Scientist: The target is N-acetylglutamate synthase from Actinomycetes, possibly just one domain of it. The site spans several strands and nearby loops, and the binder is a nanobody, numbered sequentially rather than by an antibody scheme.

The target sequence is: MARSLDGLVLVPVADQAPGQVGTRTRFTYHEKDGEIWAGYAGGDVVRGHLVGTREGDRLDFRYVQLKRDGTTSSGHCVSTVVELPDGRVRLEESWEWESQPGSGTSVVEQVTEHDS

The starting binder is: EVQLVESGGGLVQPGGSLTLSCAASGFTVSGYGMAWYRQAPGKKRELVAGIGILGLLRYDDSVKGRFTISRDNAKNSVYLQMNSLRAEDTAVYYCARYVHMRLGPERLVWGQGTLVTVSS

Co-folded model of the target and the binder:
């Protein structure tokens, strides 16, 4: 079982593009007794929140977000927690909207202190 | 190259049934949200049915109980079973795939469409 998510800051994985710093959505995760939650913002997301559960390395959560155009949306995500060789956490996400059509995958990874 | 090819459209009488098929290539349908949309003359393209990567099924209210979306991962295909067809179901039907953009603008990849005509 990979490490606790509590207090970790994660960002979406960019395709190695050097100019993506500073505009990425940042997730601050918390974990206690199999419960997980996070707040997030950045990019097109003004404010987002998620809450759910962890069983082993599997996260199962609902999320809601407000975008810059004033619209809100909500969905369901199942993530696999992966520990990278350098000890950082990676979340491999499968998500689907519940408020609107849409589904897909995404990856977020723990930032380092110097990435911020 | 990503492609979506619809088939199964045609002329059918009211009350009849049709099955639409969407063969996908260049990607695996199990890894994406997939949907059927339709566009009647003079109208906007509208969602008919969707199937999410986690299994959520979505139907427009006008087709609930009559239409069923399904996915066959082995054949890399998506289907729309249409029963109890009505004249107002007449439209070009499009298969669509969602692009991975949860945190940004949503985009779709479209097929070329298949015409369904419901007429006496």
């Amino acid at each position: 079982m990979a490490r606790s998510l509590d207090g970790l800051v994660l960002v979406p994985v960019a395709d190695q593009a050097p100019g993506q710093v500073g505009t990425r959505t940042r997730f601050t995760y918390h974990e206690k007794d199999g419960e997980i939650w996070a707040g997030y913002a950045g990019g097109d997301v003004v404010r987002g929140h998620l809450v759910g559960t962890r069983e082993g390395d599997r996260l199962d959560f609902r999320y809601v977000q407000l975008k810059r155009d004033g619209t809100t949306s909500s969905g369901h995500c199942v993530s696999t927690v992966v520990e990278l060789p350098d000890g950082r956490v990676r979340l491999e996400e499968s998500w689907e909207w519940e408020s609107q059509p849409g589904s897909g995958t995404s990856v977020v990874e723990q930032v380092t202190e110097h990435d911020s | 190259e990503v492609q979506l090819v619809e088939s199964g459209g045609g002329l059918v009488q009211p009350g009849g049934s049709l099955t639409l098929s969407c063969a996908a290539s260049g990607f695996t349908v199990s890894g994406y949200g997939m949907a059927w949309y339709r566009q009647a003359p003079g109208k906007k393209r509208e969602l008919v049915a969707g199937i999410g990567i986690l299994g959520l099924l979505r139907y427009d209210d006008s087709v609930k109980g009559r239409f069923t979306i399904s996915r066959d991962n082995a054949k890399n295909s998506v289907y729309l079973q249409m029963n109890s067809l009505r004249a107002e179901d007449t439209a070009v039907y499009y298969c669509a795939r969602y692009v991975h953009m949860r945190l940004g603008p949503e985009r779709l990849v479209w097929g070329q469409g298949t015409l369904v005509t419901v007429s006496s």

Colleague: All the structures and binding outcomes here are computed predictions, not measurements. At the start, the binder's CDR2 loop lies along the target's strands around E96 and reaches the loop holding P101. In CDR3, binder R102 sits against target Y63, W95 and W97. Each mutant is made from the best design so far, the parent sequence, and compared with it.

Scientist: Is binding lost with G52R+I53Y?

Colleague: Yes, predicted binding declines. In CDR2, G52 grazes target E96 and S103, while I53 makes backbone hydrogen bonds to both and rests on S103 and G104. The mutant has no reliable pose. Larger side chains may crowd this close approach, but neither edit can be singled out.

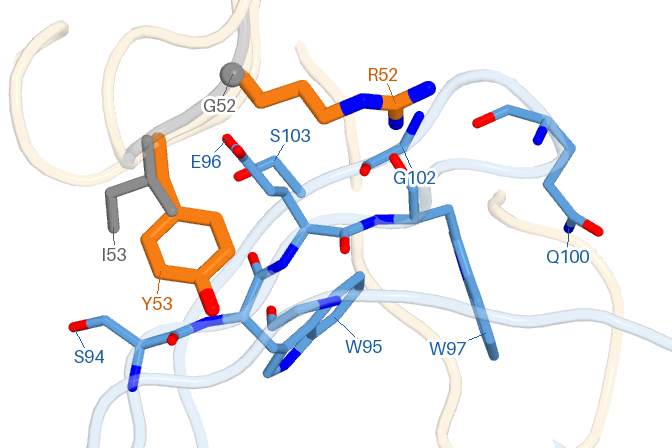
G52R+I53Y is laid onto the parent's pose near target E96 and S103, with old side chains gray, new ones orange and target residues blue. Dashes in these pictures mark polar contacts in a single prediction; the text follows the consensus of the predictions, so the two can differ.

Scientist: Would dropping I53F+L103H from the panel mean missing a better binder?

Colleague: No, binding is expected to decline. I53 is again exchanged for an aromatic residue, and L103 in CDR3 only brushes target residues such as T25 and V45 before the edit. With no dependable pose afterward, the cause is unresolved.

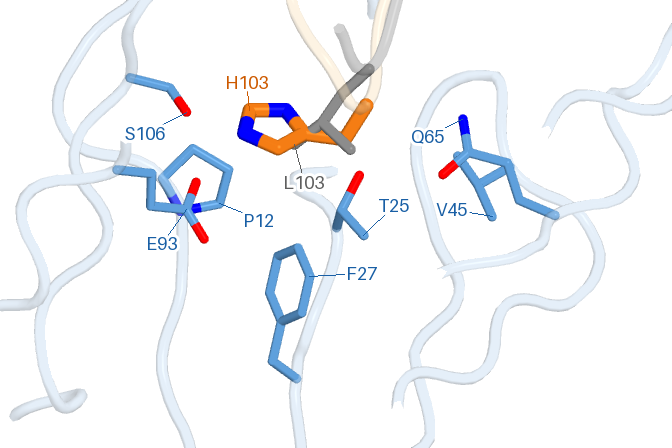
L103H is shown with target T25, F27, V45 and Q65.

Scientist: Following L54H, how does the binder compare with the parent sequence?

Colleague: It is predicted to bind worse. L54 in CDR2 nestles against target H76, C77, V78, S94 and E96, with a backbone hydrogen bond to E96. Histidine cannot be placed with confidence, but its flat, polar ring probably fits this patch less well than leucine.

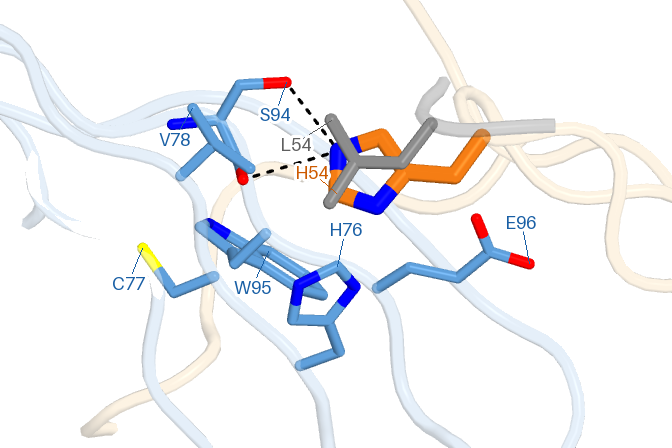
L54H is shown with target H76, V78, S94 and E96.

Scientist: How would you tag R58H: better, worse or tie?

Colleague: A predicted tie, so the parent sequence stays. R58 in CDR2 hydrogen-bonds to the backbone of target E98 and Q100 and lies against Q100 and P101. The mutant's pose is uncertain, so the contacts don't explain the tie.

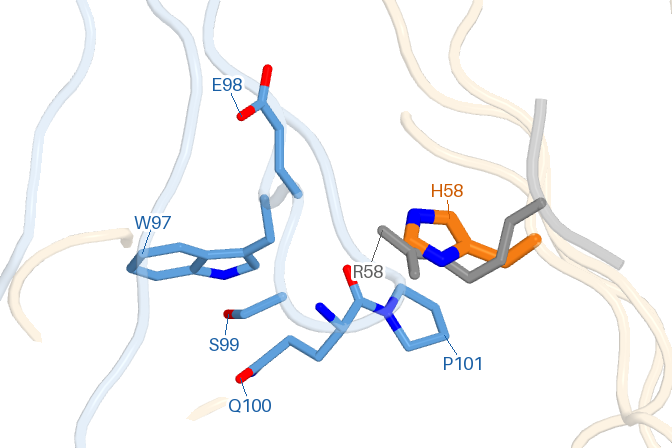
R58H is shown with target E98, Q100 and P101.

Scientist: Is L54H+R102W a gain, a loss or neutral?

Colleague: A predicted loss. Binder R102 forms a salt bridge with target E93, which tryptophan cannot make, and no trustworthy pose emerges. But L54H already does worse alone, so this says little about tryptophan at 102.

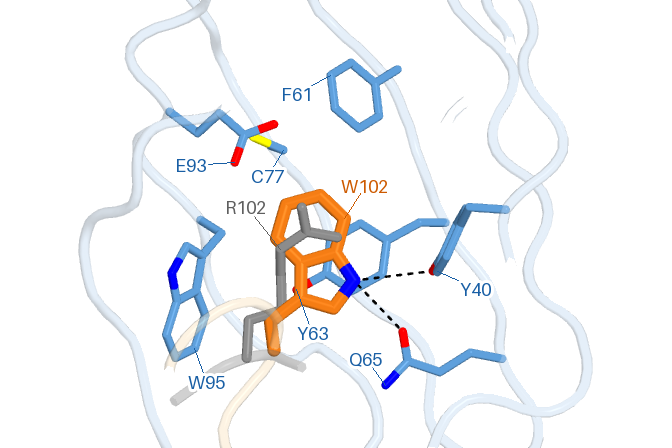
R102W is shown with target Y63, E93 and W95.

Scientist: Does the binder bind the target better with I53V?

Colleague: Yes, the prediction is better, and I53V joins the parent sequence. Valine keeps the packing against target S103 and G104 and the backbone hydrogen bond to S103, though not the one to E96. Binder G33 gains a backbone-to-backbone hydrogen bond with target S103, and binder L103 settles against target T25. Being a carbon smaller may let the loops seat more closely.

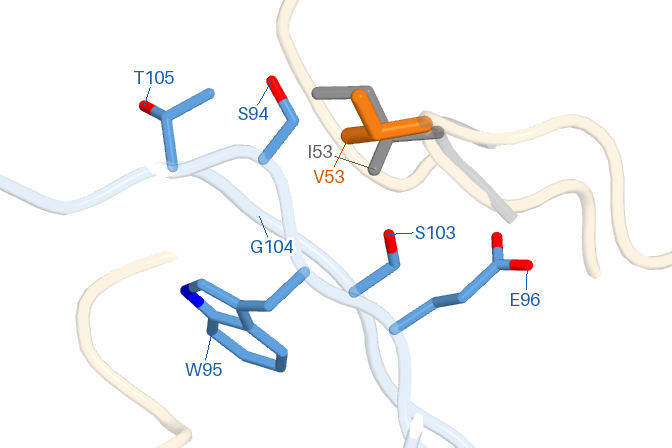
I53V is shown with target E96, S103 and G104.

Scientist: Is binding lost with L54W?

Colleague: Yes, modelled binding declines sharply. Leucine's fit against target H76, V78 and S94 gives way to an uncertain pose. The bulky indole may need more room than this patch offers.

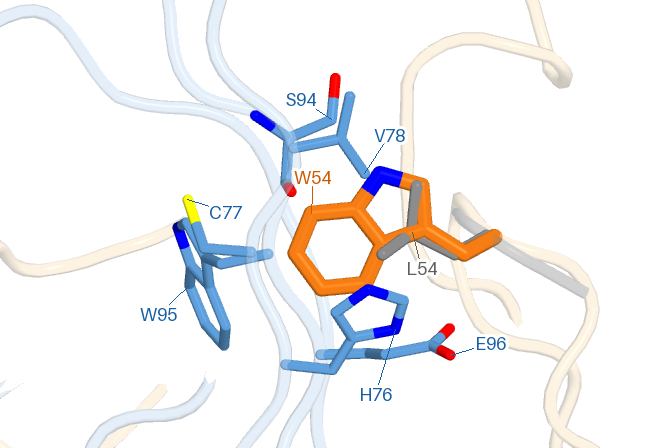
L54W is laid onto the parent's pose beside target H76, V78, S94 and E96.

Scientist: Would dropping G31K from the panel mean missing a better binder?

Colleague: Yes, it is predicted to bind better, so G31K is carried forward. This CDR1 position only skims target G104 and T105, whether glycine or lysine. The contacts don't account for the gain.

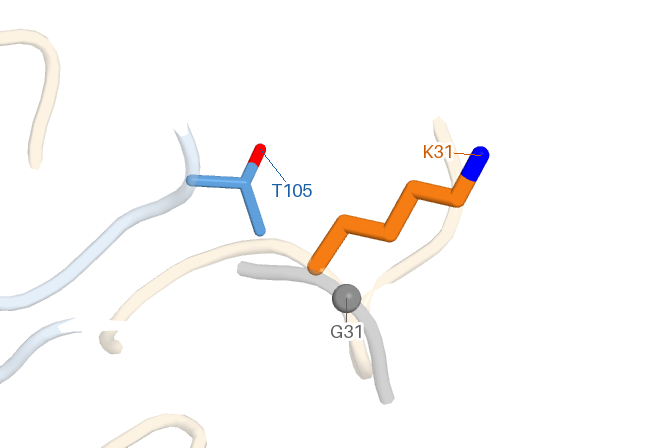
G31K is shown with target T105.

Scientist: Following R58N, how does the binder compare with the parent sequence?

Colleague: Its computed binding is worse. Arginine reaches the backbone of target E98 and Q100 and leans on P101, whereas asparagine holds no lasting contact. It is probably too short to span the gap, although histidine's tie suggests arginine isn't the only option.

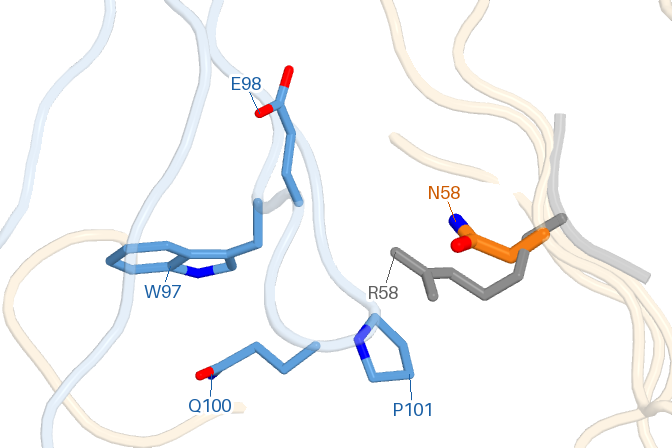
R58N is shown with target E98, Q100 and P101.

Scientist: How would you tag G33S: better, worse or tie?

Colleague: Far worse, as modelled. G33 in CDR1 pairs its backbone with that of target S103, and the mutant has no reliable pose. Even a small side chain may obstruct that approach or change the backbone shape it needs.

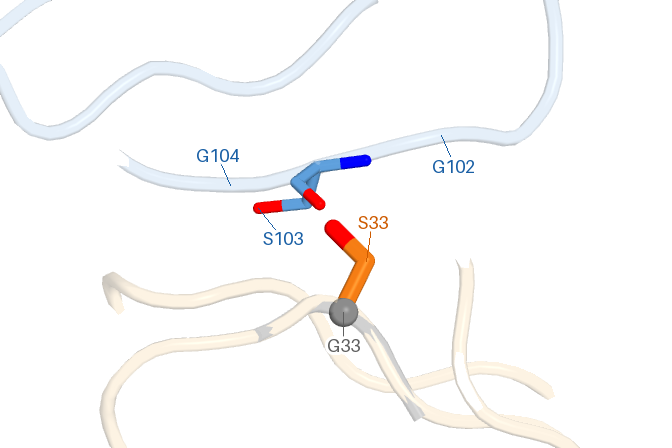
G33S is laid onto the parent's pose beside target G102, S103 and G104.

Scientist: Is H100G+M101T a gain, a loss or neutral?

Colleague: A predicted gain, and both CDR3 edits enter the parent sequence. Beforehand, H100 rests on target W95, and M101 grazes D15 and W95. Afterward, contact is light: glycine with target W95 and T105, threonine with W95, W97 and S106. Binder R102 gains packing against target F61, and binder L103 against Y40, while binder V53 loses its packing against S103. The smaller residues may help their neighbours settle, though neither edit is tested alone.

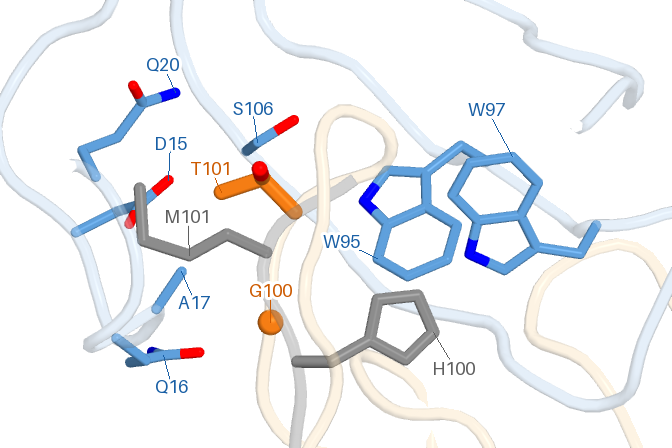
H100G+M101T is shown with target D15, W95, W97 and S106.

Scientist: Does the binder bind the target better with L54R+Y98M?

Colleague: No, the prediction is far worse. Arginine trades leucine's packing against target H76 and S94 for hydrogen bonds, and adds a salt bridge with E96. In CDR3, Y98 lies against target P101 and G102, while methionine meets W95, W97 and G102. These contacts don't explain the drop by themselves. Stripping water from arginine, or losing tyrosine's ring against proline, may cost more than the new bonds return.

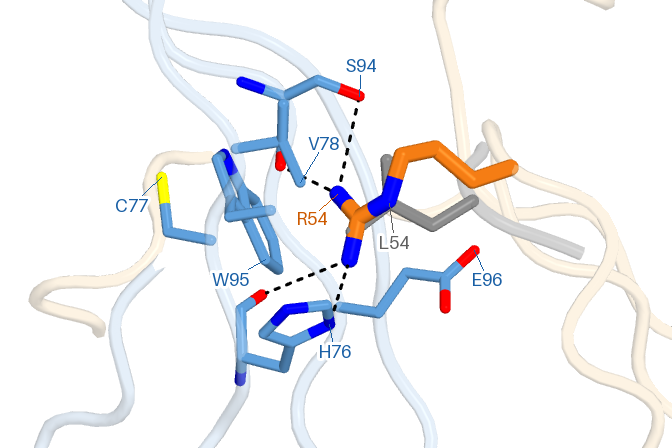
L54R is shown with target H76, V78, S94 and E96.

Scientist: Is binding lost with G52N?

Colleague: Yes, predicted binding falls steeply. Binder G52 only brushes target E96 and S103, and the mutant cannot be placed reliably. Glycine may matter here for the space it leaves or the backbone angles it allows.

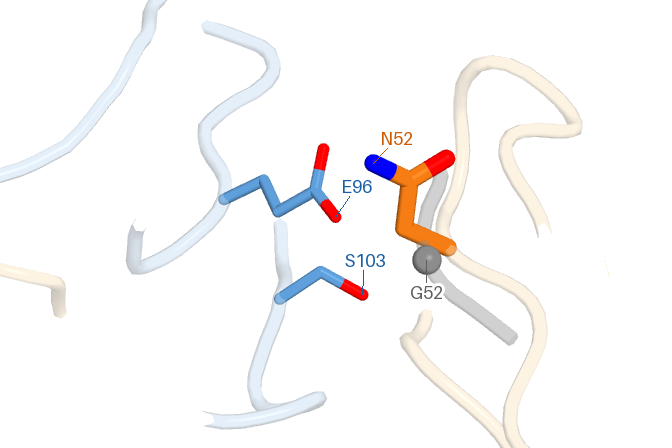
G52N is shown with target E96 and S103.

Scientist: On the current parent sequence, would skipping G33S mean missing a better binder?

Colleague: No, the expected decline is again large. Glycine still has its backbone bond to target S103, and serine again gives no dependable pose. The altered CDR3 does not seem to relax the preference.

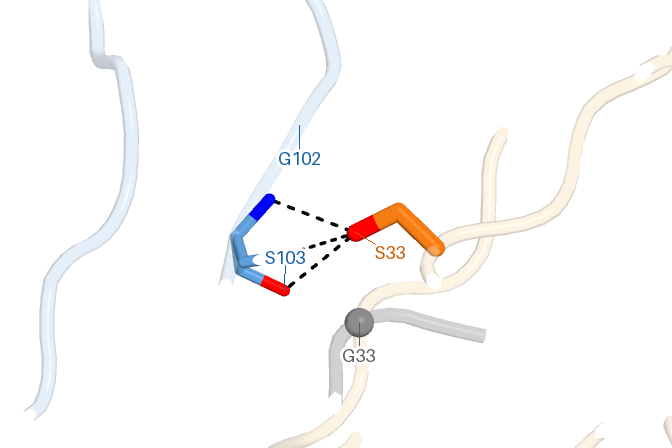
G33S is shown with target G102 and S103.

Scientist: Following R102L+G104A, how does the binder compare with the parent sequence?

Colleague: It is predicted to bind worse. Binder R102 has a salt bridge to target E93, hydrogen bonds to Y40 and Q65, and packing against F61, Y63 and W95. Binder G104, also in CDR3, grazes target W97. Neither replacement keeps a steady contact. Binder V53 regains packing against target S103, but binder K31 loses a backbone bond it has by now formed with T105. Leucine may lack a polar group this spot needs, or alanine may distort the loop.

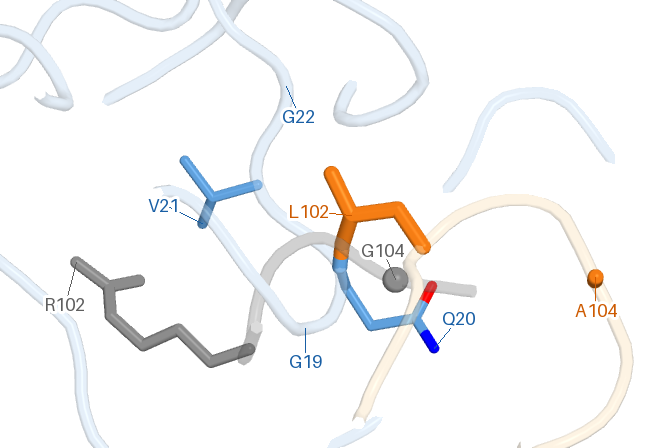
R102L+G104A is shown with the old binder laid onto the new pose, near target G19, Q20, V21 and G22.

Scientist: How would you tag R102Y+P105S: better, worse or tie?

Colleague: Better in the prediction, and both edits are kept. Tyrosine replaces arginine's salt bridge to target E93 with a hydrogen bond, lies against Y63, E93, W95 and W97, and makes backbone hydrogen bonds to Q65 and K67. CDR3 position 105 only skims target D44 either way. Binder G104 gains a backbone bond to target K67 and binder E106 meets W95, while binder L56 loses its backbone bond to E96. A ring with a polar tip plausibly suits this aromatic patch, but removing proline may also help the loop adjust.

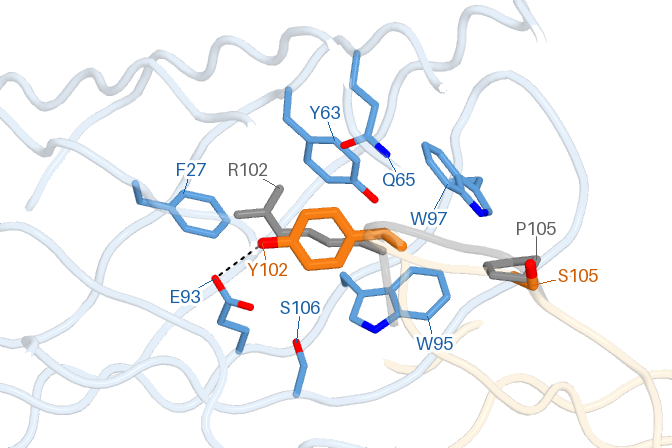
R102Y+P105S is shown with target Y63, Q65, E93, W95 and W97.

Scientist: Which design ranks highest overall?

Colleague: The one carrying G31K+I53V+H100G+M101T+R102Y+P105S. It is predicted to bind far better than the start, with a confidently modelled interface.

Its sequence is: EVQLVESGGGLVQPGGSLTLSCAASGFTVSKYGMAWYRQAPGKKRELVAGIGVLGLLRYDDSVKGRFTISRDNAKNSVYLQMNSLRAEDTAVYYCARYVGTYLGSERLVWGQGTLVTVSS

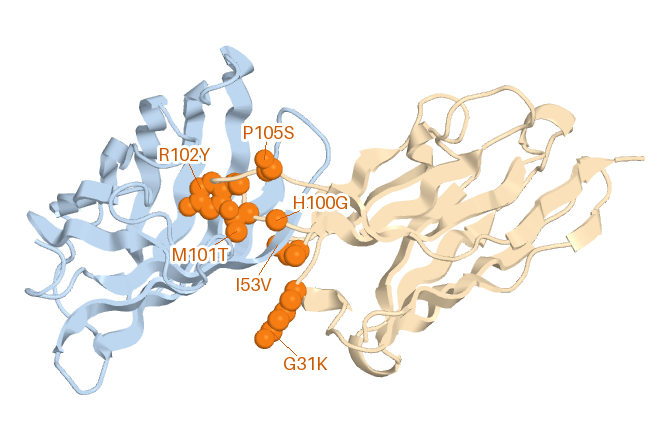
The whole final complex is shown with the target pale blue, the binder pale orange and side chains that differ from the start as orange spheres.

Scientist: So what does this target want from a binder?

Colleague: Near target S103, the predictions favor compact residues: glycine at binder positions 33 and 52, and valine at 53. They favor leucine at 54 against the strands, and lysine over glycine at 31 for unclear reasons. Binder L47, R58 and Y98 hold the loop around target P101, with histidine apparently tolerated at 58.

In CDR3, they favor small residues at 100 and 101 as a pair, and a side chain at 102 that can both meet the target's aromatic rings and bond to E93, best seen with tyrosine alongside S105. Binder L103 covers target T25, F27, Y40 and V45, and binder E106 lies against W95 and W97.

They argue against adding side chains at 33 or 52, histidine or tryptophan at 54, and asparagine at 58. Aromatics at 53, arginine at 54 and leucine at 102 also look like choices to avoid, though each appears only with another edit.